Antibody Fv mutations against mouse CEACAM5

The target is the Ig-like V-type domain of the mouse cell adhesion molecule CEACAM5.

Target sequence: GESVLLLVHNLPKNLQSLFWYKGVIAEEKSELIQHIIATSSSLPGPAHSGRETVYSNGSLLLQRVMQNDTGFYTLLTMSTDLKDEIAHVQLQ

Starting Fv, with each chain numbered sequentially: VH: QVQLVQSGAEVKKPGASVKVSCKGSGYNAEVSYIHWVRQAPGQRLEWIGEIIPLSGEAKYNQKFKGRVTLTVDISASTAYMELSSLRSEDTAVYYCARSIFHGELHIWGQGTLVTVSS VL: DVVMTQSPLSLPVTPGEPASISCRSSQSLQRIYGRNKLNWYLQKPGQSPQLLIYGASIRQSGVPDRFSGSGSGTDFTLKISRVEAEDVGVYYCMQGYEYPYTFGQGTKVEIK

In silico complex, binder last:
Amino acid sequence: GESVLLLVHNLPKNLQSLFWYKGVIAEEKSELIQHIIATSSSLPGPAHSGRETVYSNGSLLLQRVMQNDTGFYTLLTMSTDLKDEIAHVQLQ
Amino acid sequence: QVQLVQSGAEVKKPGASVKVSCKGSGYNAEVSYIHWVRQAPGQRLEWIGEIIPLSGEAKYNQKFKGRVTLTVDISASTAYMELSSLRSEDTAVYYCARSIFHGELHIWGQGTLVTVSS
Amino acid sequence: DVVMTQSPLSLPVTPGEPASISCRSSQSLQRIYGRNKLNWYLQKPGQSPQLLIYGASIRQSGVPDRFSGSGSGTDFTLKISRVEAEDVGVYYCMQGYEYPYTFGQGTKVEIK
């Protein structure tokens, strides 16, 4: 029932957008939310539950955490030159 | 830099096949789809299909009814589109493009002109 | 197949003035989770298409802010607030909602 903030360190400097996924594989059906740096706006994905907030620093706030929320989460970053990087974060 | 570089122009006769290559760099295959789109002279863009490089799984526009085959060579970072039983109406510029799972074609190759004439 | 219909098909413009292009789909492009699967591309003379707008309203990095997209469901609009000479070319809308992905007819923007 509490909120958890998932953090990723050392993000690329020239970010265009961020994508958070439930699990270790960044596939479309697992997308939680996309965040657009330039406008500070977010777009829900197929796995979005209404409990997710993404910040410009790349962190994901997940509200009302439940037992089935545990496991890995994947952050995909896309830079302004369209390079992408992947990081994984575990929620325990 | 993410780049898609395609093979050069082709001239073919009706009934032949053509195989266009698309070499990619600077992207993560785990999150990518490679799409193929064509444009006949003076016509709108037409989606041919897509392939997931990591798994090799492809989906096709039914309009091409088994004449198109999409493949990928992961070790060479190269996707291929082969179109068989060519007709004059297949004359077009063929593009590859990359998306990240959203039907949003962010990066496009330079295009490959395929001319089919008797 | 989802039919995408653009209007106008030809749009002569005076530099410095606004331009507007309409795109209508034969079915809603909005996913149940809220995202509109509508993109706008510009194909400049002799070039590959380039992405301008995705998600109906999100500007791709590097695209000038004079370009804006709006709309939801079946009706979408691309606006150029002040047309520049470099904006000439053919503009396409595209739906990424269901296979096969489909494009509009294109709108040719040219300087009059």
């Amino acid at each position: 029932g509490e909120s958890v903030l998932l953090l990723v360190h050392n993000l690329p400097k020239n970010l265009q957008s961020l994508f958070w996924y439930k699990g270790v594989i960044a596939e479309e059906k697992s997308e939680l939310i996309q965040h657009i740096i330039a406008t500070s706006s977010s777009l829900p994905g197929p796995a979005h539950s209404g409990r997710e907030t993404v910040y410009s620093n790349g962190s994901l706030l997940l509200q009302r955490v439940m037992q089935n929320d545990t496991g890995f989460y994947t952050l995909l970053t896309m830079s302004t030159d369209l390079k992408d990087e992947i990081a994984h974060v575990q929620l325990q | 830099q993410v780049q898609l570089v395609q093979s050069g122009a082709e001239v073919k006769k009706p009934g032949a096949s053509v195989k266009v290559s698309c070499k990619g760099s600077g992207y993560n295959a785990e999150v990518s789809y490679i799409h193929w789109v064509r444009q006949a002279p003076g016509q709108r863009l037409e989606w041919i299909g897509e392939i997931i490089p990591l798994s090799g799984e492809a989906k096709y526009n039914q309009k091409f009814k088994g004449r198109v085959t999409l493949t990928v060579d992961i070790s060479a970072s190269t996707a291929y589109m082969e179109l068989s039983s060519l007709r004059s109406e297949d004359t077009a510029v063929y593009y590859c493009a990359r998306s990240i799972f959203h039907g949003e074609l962010h990066i496009w190759g330079q295009g490959t002109l395929v001319t089919v004439s008797s | 197949d989802v039919v995408m219909t653009q209007s106008p098909l030809s749009l002569p413009v005076t530099p410095g003035e606004p331009a507007s292009i309409s795109c209508r789909s034969s079915q809603s492009l909005q996913r149940i989770y809220g995202r509109n699967k509508l993109n706008w591309y510009l194909q400049k003379p002799g070039q590959s298409p380039q992405l301008l707008i995705y998600g109906a309203s999100i500007r791709q990095s590097g695209v000038p802010d004079r370009f804006s997209g709006s709309g939801s469901g079946t009706d979408f609009t691309l606006k150029i607030s002040r047309v520049e000479a470099e904006d000439v070319g053919v503009y396409y809308c595209m739906q990424g909602y269901e296979y096969p992905y489909t494009f509009g007819q294109g709108t040719k923007v040219e300087i009059k």

The structures and binding effects described here are all computed, so experiments might show something different.

1. Light Y33->W enlarges a CDR-L1 ring that rests on the target's P44, G45 and P46. Predicted affinity is much lower, and the starting design remains the incumbent. The mutant cannot be placed reliably on the target, so its contacts are unknown. The bulkier indole may fit this proline-rich stretch poorly.

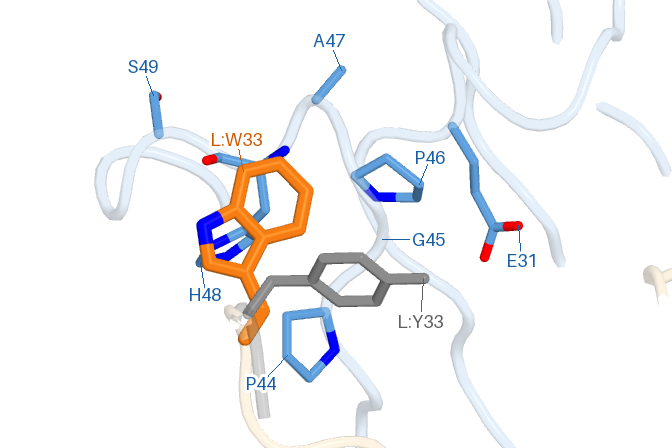
Light Y33->W is overlaid on the incumbent's pose near target P44, G45 and P46, with the old side chain gray, the new one orange and target residues blue. In every panel, a dashed line is a polar contact in that particular model; some don't hold up in repeat predictions, and the text doesn't count them.

2. Light R35->L and light K37->Y remove two positive charges from CDR-L1. Light R35 forms a salt bridge with target E31, hydrogen-bonds to target Q34 and lies against target L43, while light K37 pairs with target E28. Together the mutations are predicted to weaken binding greatly, and both are dropped. No dependable complex emerges. Leaving the target's glutamates without their partners is a likely cause, though the effects of the two mutations cannot be separated.

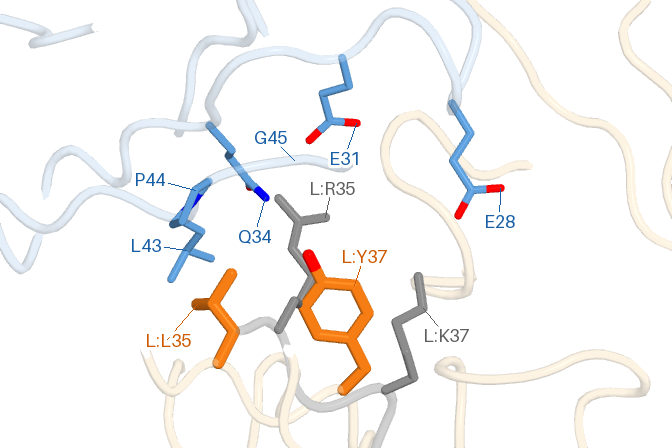
Light R35->L and light K37->Y are shown with target E28, E31, Q34 and L43.

3. Heavy I100->S puts a small polar residue in CDR-H3, where isoleucine contacts target L76 and M78. The mutation is computed to be strongly unfavorable, so the incumbent stays. The serine's placement is uncertain. In this background, the lost hydrophobic contact apparently goes uncompensated.

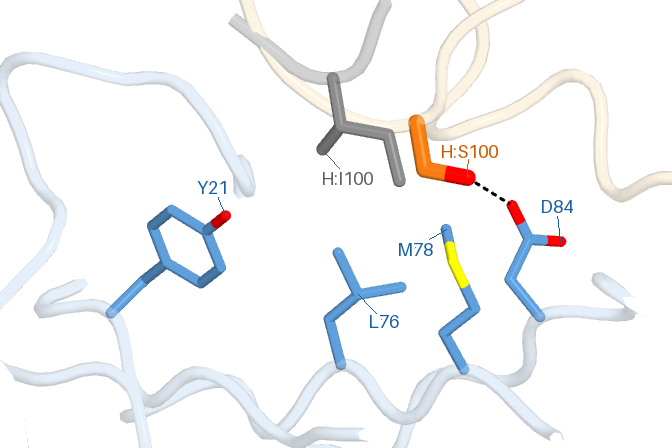
Heavy I100->S appears beside target Y21, L76, M78 and D84.

4. Heavy R98->L replaces the CDR-H3 arginine that forms a salt bridge with target D84. Predicted binding is sharply reduced, and the arginine is retained. The model settles on no trustworthy arrangement, but leucine cannot pair with a carboxylate, which probably explains the loss.

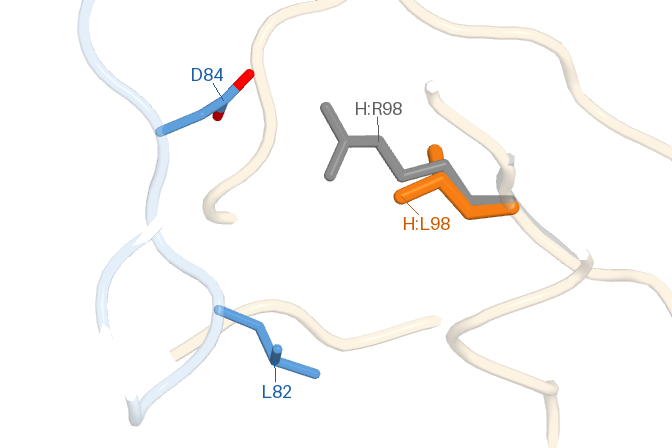
Heavy R98->L is superimposed on the incumbent's pose, with target L82 and D84.

5. Heavy N28->I changes a CDR-H1 residue whose backbone hydrogen-bonds to target D84. This mutant has far lower predicted affinity and is set aside. Its binding geometry is unresolved, and the old contact does not directly explain the result, since isoleucine has the same backbone groups. Its branched side chain might alter the loop's shape.

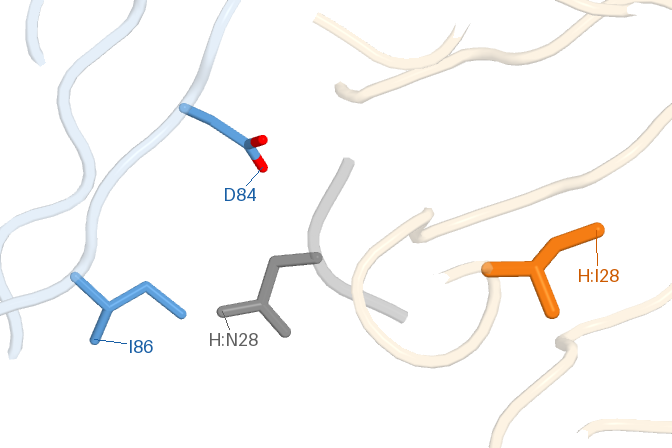
Heavy N28->I is laid over the incumbent's pose near target D84 and I86.

6. Heavy Y27->L in CDR-H1 comes with light R35->I. The tyrosine only grazes target D84, whereas the arginine engages target E31, Q34 and L43. The pair is predicted to diminish binding severely and is not kept. New contacts cannot be assigned. Loss of the arginine's polar interactions is again plausible, although the tyrosine could also matter by supporting its own loop.

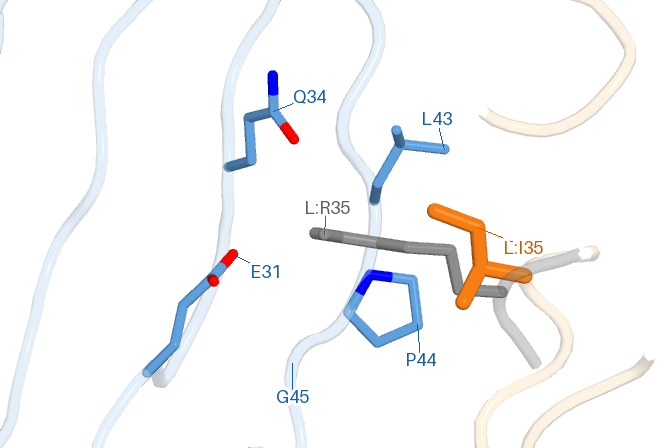
Light R35->I is overlaid on the incumbent's pose, with target E31, Q34 and L43.

7. Light Y33->R swaps the ring lying on target P44, G45 and P46 for a flexible, charged side chain. Predicted binding is greatly reduced, leaving the incumbent in place. No reliable bound structure is obtained. Taken with the tryptophan result, this suggests that tyrosine's particular size and shape suit this surface in the starting design.

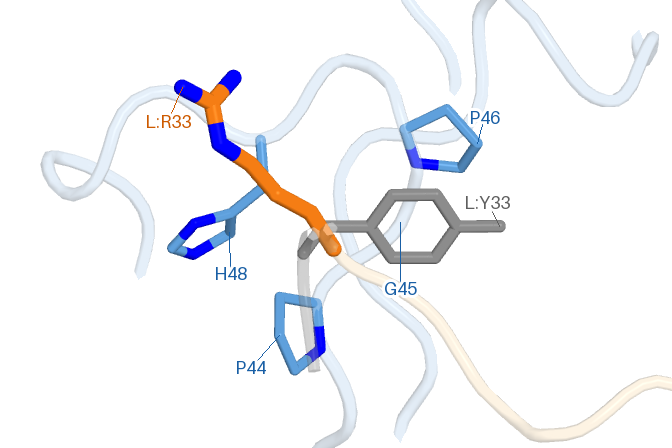
Light Y33->R is shown near target P44, G45, P46 and H48.

8. Heavy S55->D, heavy F101->N and light Y97->L alter CDR-H2, CDR-H3 and CDR-L3, respectively. Only the phenylalanine has a steady contact, against target E28. The combination is computed to be unfavorable, and none of it carries forward. The mutant's orientation is too uncertain to interpret. Heavy F101->N is the natural suspect because it alone changes a contacting residue.

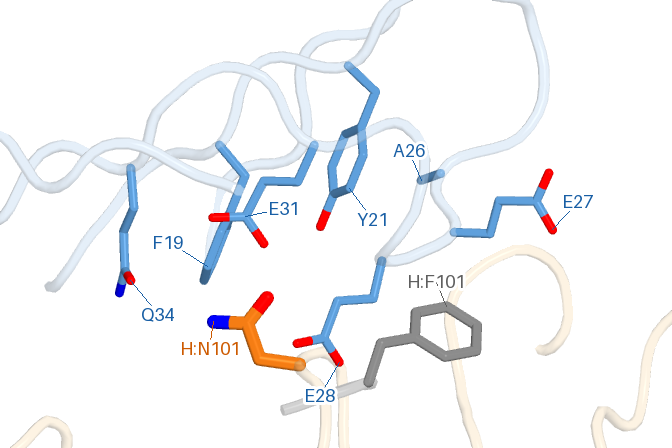
Heavy F101->N is drawn with target F19, Y21, E28, E31 and Q34.

9. Heavy F101->N now stands alone, removing the ring that meets target E28. Predicted affinity is far lower than the incumbent's, and the mutation is rejected. Although its contacts remain undetermined, asparagine is enough to do the damage, perhaps because its polar amide offers little nonpolar surface. The other two mutations in mutant 8 may soften that loss.

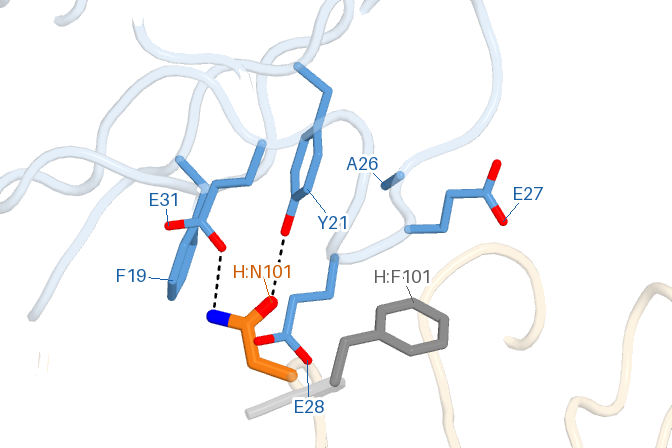
Heavy F101->N appears with target F19, Y21, A26, E28 and E31.

10. Heavy H106->S and light I32->V shorten side chains in CDR-H3 and CDR-L1. The histidine just brushes target L82, and the isoleucine has no persistent target contact. These mutations are predicted to weaken binding, so the starting design is still the incumbent. The complex is not modelled with confidence, and such sparse original contacts do not explain the decline.

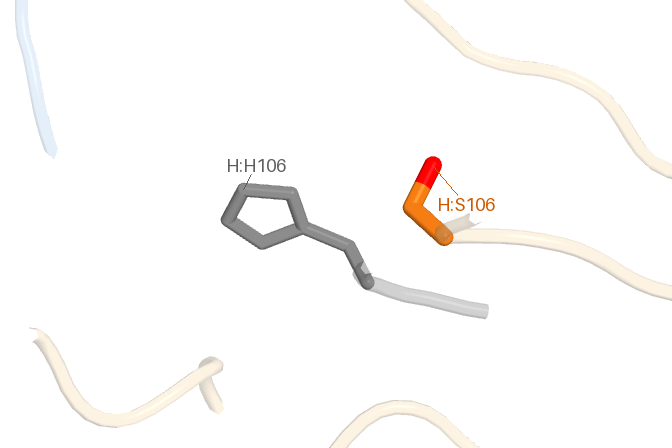
Heavy H106->S is shown with no target residue close enough to draw.

11. Heavy G26->Y, light R35->F and light S61->T are combined. The CDR-H1 glycine lightly touches target K83 and D84, the arginine contacts target E31, Q34 and L43, and the CDR-L2 serine sits against target Q16 and T80. The set is computed to be highly unfavorable and is discarded. It yields no credible binding geometry. Every mutant with a hydrophobic residue at light 35 has fared badly, which points to a need for the arginine, though each carries other mutations too.

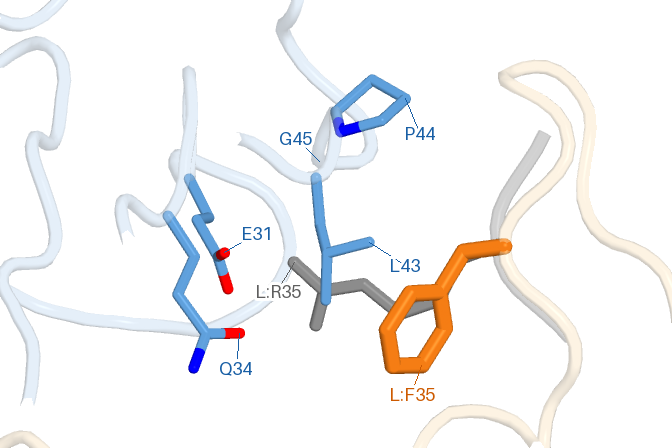
Light R35->F is superimposed on the incumbent's pose beside target E31, Q34 and L43.

12. Light R31->Y and light I32->V in CDR-L1 join light Q60->L in CDR-L2. Of the old residues, only the glutamine has a consistent contact, a hydrogen bond to target Q16. Predicted binding is improved, and this mutant becomes the incumbent. Light Y31 hydrogen-bonds to target E28 and rests against target E28 and P46. Light V32 also meets target P46, and light L60 reaches target L82. Nearby, light Y33 trades target P46 for H48, and light R35 exchanges its hydrogen bond to target Q34 for one to the backbone of target P44. Added nonpolar contact from both loops probably helps, but no single mutation can take the credit.

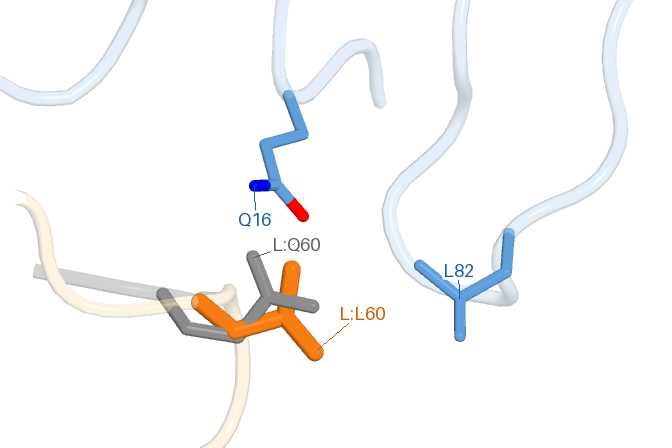
Light Q60->L is shown with target Q16 and L82.

13. Heavy F101->T replaces a ring that, in the new incumbent, lies against target F19 and L76. The mutation is predicted to boost binding greatly and is carried forward. Threonine keeps the contact with target F19, heavy I100 gains one with target L82, and light Y33 loses its contact with target H48. A smaller residue may let CDR-H3 settle more closely. Unlike asparagine, threonine offers a methyl group for packing, although the two are tested in different backgrounds.

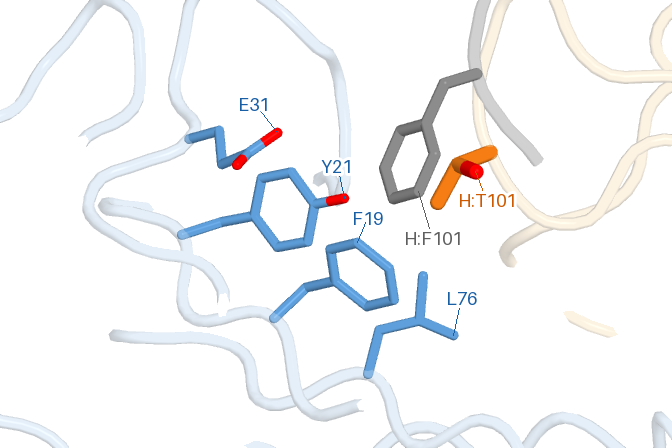
Heavy F101->T appears among target F19, Y21, E31 and L76.

14. Heavy I100->S is paired with light S57->F in CDR-L2. The isoleucine now touches target L76, M78, L82 and D84, while light S57 has no stable target partner. Predicted affinity is higher, making this the incumbent. Heavy S100 stays against target L76 and D84 and adds a hydrogen bond to the aspartate. Light F57 covers target L43, and light R35 gains hydrogen bonds to target Q34 and the backbone of target L43. These additions may repay the lost hydrophobic contact. Given mutant 3, the serine could be either useful in this setting or a cost that the phenylalanine outweighs.

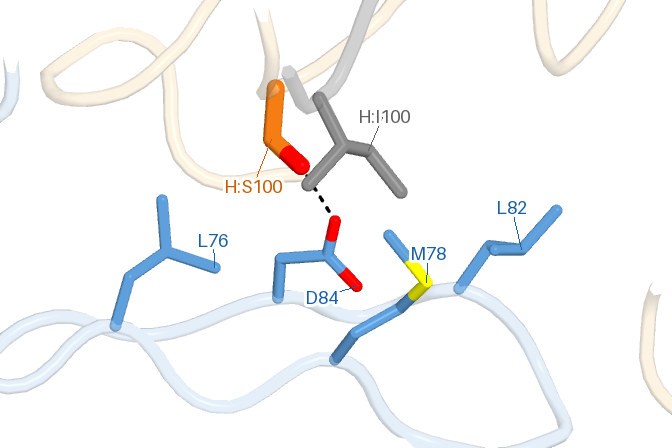
Heavy I100->S is drawn with target L76, M78, L82 and D84.

15. Heavy H102->K in CDR-H3 accompanies light I58->N in CDR-L2. The histidine rests on target E28 and the isoleucine on target I36. The pair is predicted to diminish binding, and the incumbent holds. Lysine still lies against target E28 but forms no salt bridge, while asparagine scarcely reaches target I36. Hydrogen bonds from light R35 to the target L43 backbone and from light Y54 to target Q34 disappear. Looser packing around target I36 is a plausible cause, though the lysine may contribute.

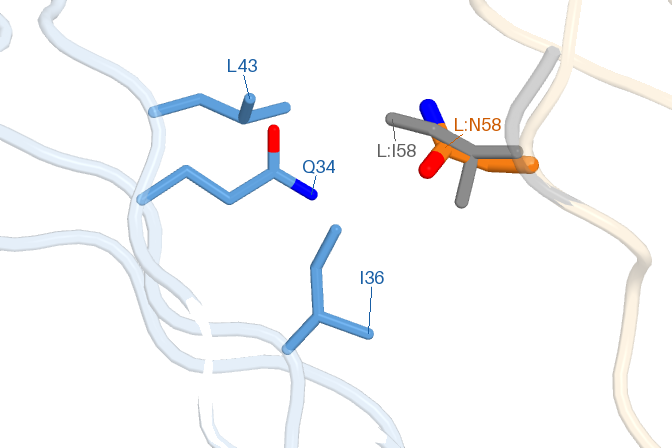
Light I58->N is shown near target Q34, I36 and L43.

The best design is mutant 14, with a confidently modelled interface and much higher predicted affinity than the start. It carries heavy I100->S and F101->T, together with light R31->Y, I32->V, S57->F and Q60->L.

Final Fv: VH: QVQLVQSGAEVKKPGASVKVSCKGSGYNAEVSYIHWVRQAPGQRLEWIGEIIPLSGEAKYNQKFKGRVTLTVDISASTAYMELSSLRSEDTAVYYCARSSTHGELHIWGQGTLVTVSS VL: DVVMTQSPLSLPVTPGEPASISCRSSQSLQYVYGRNKLNWYLQKPGQSPQLLIYGAFIRLSGVPDRFSGSGSGTDFTLKISRVEAEDVGVYYCMQGYEYPYTFGQGTKVEIK

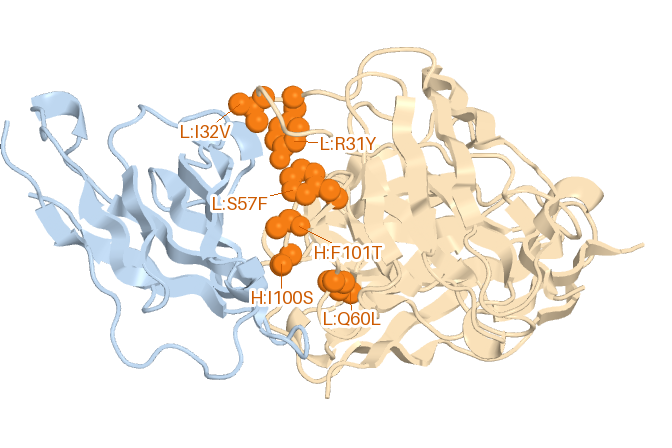
The whole final complex shows the target in pale blue and the binder in pale orange, with side chains that differ from the start as orange spheres.

The predictions favor a binder that meets this target's acidic residues with well-placed positive charges: heavy R98 for target D84, light R35 for target E31 and light K37 for target E28. Only heavy R98 is tested in isolation. Light R35 also hydrogen-bonds to target Q34 and the nearby backbone, which a hydrophobic side chain cannot do.

Around these charges, the favored side chains are aromatic or aliphatic. Light Y31 and V32 cover the target's G45 and P46 loop, light F57 and I58 meet target strand residues L43 and I36, and light L60 and heavy I107 share target L82. In CDR-H3, threonine at heavy 101, against target F19, gives the only predicted gain traceable to one mutation. Serine at heavy 100 is supported only alongside the other retained mutations.

The predictions argue against hydrophobic replacements for the salt-bridging residues and, less directly, against a polar residue at light 58. In the starting background, they also disfavor tryptophan or arginine at light 33, isoleucine at heavy 28, asparagine at heavy 101 and serine alone at heavy 100. Because contacts shift as mutations accumulate, each of these preferences is best rechecked when its surroundings change.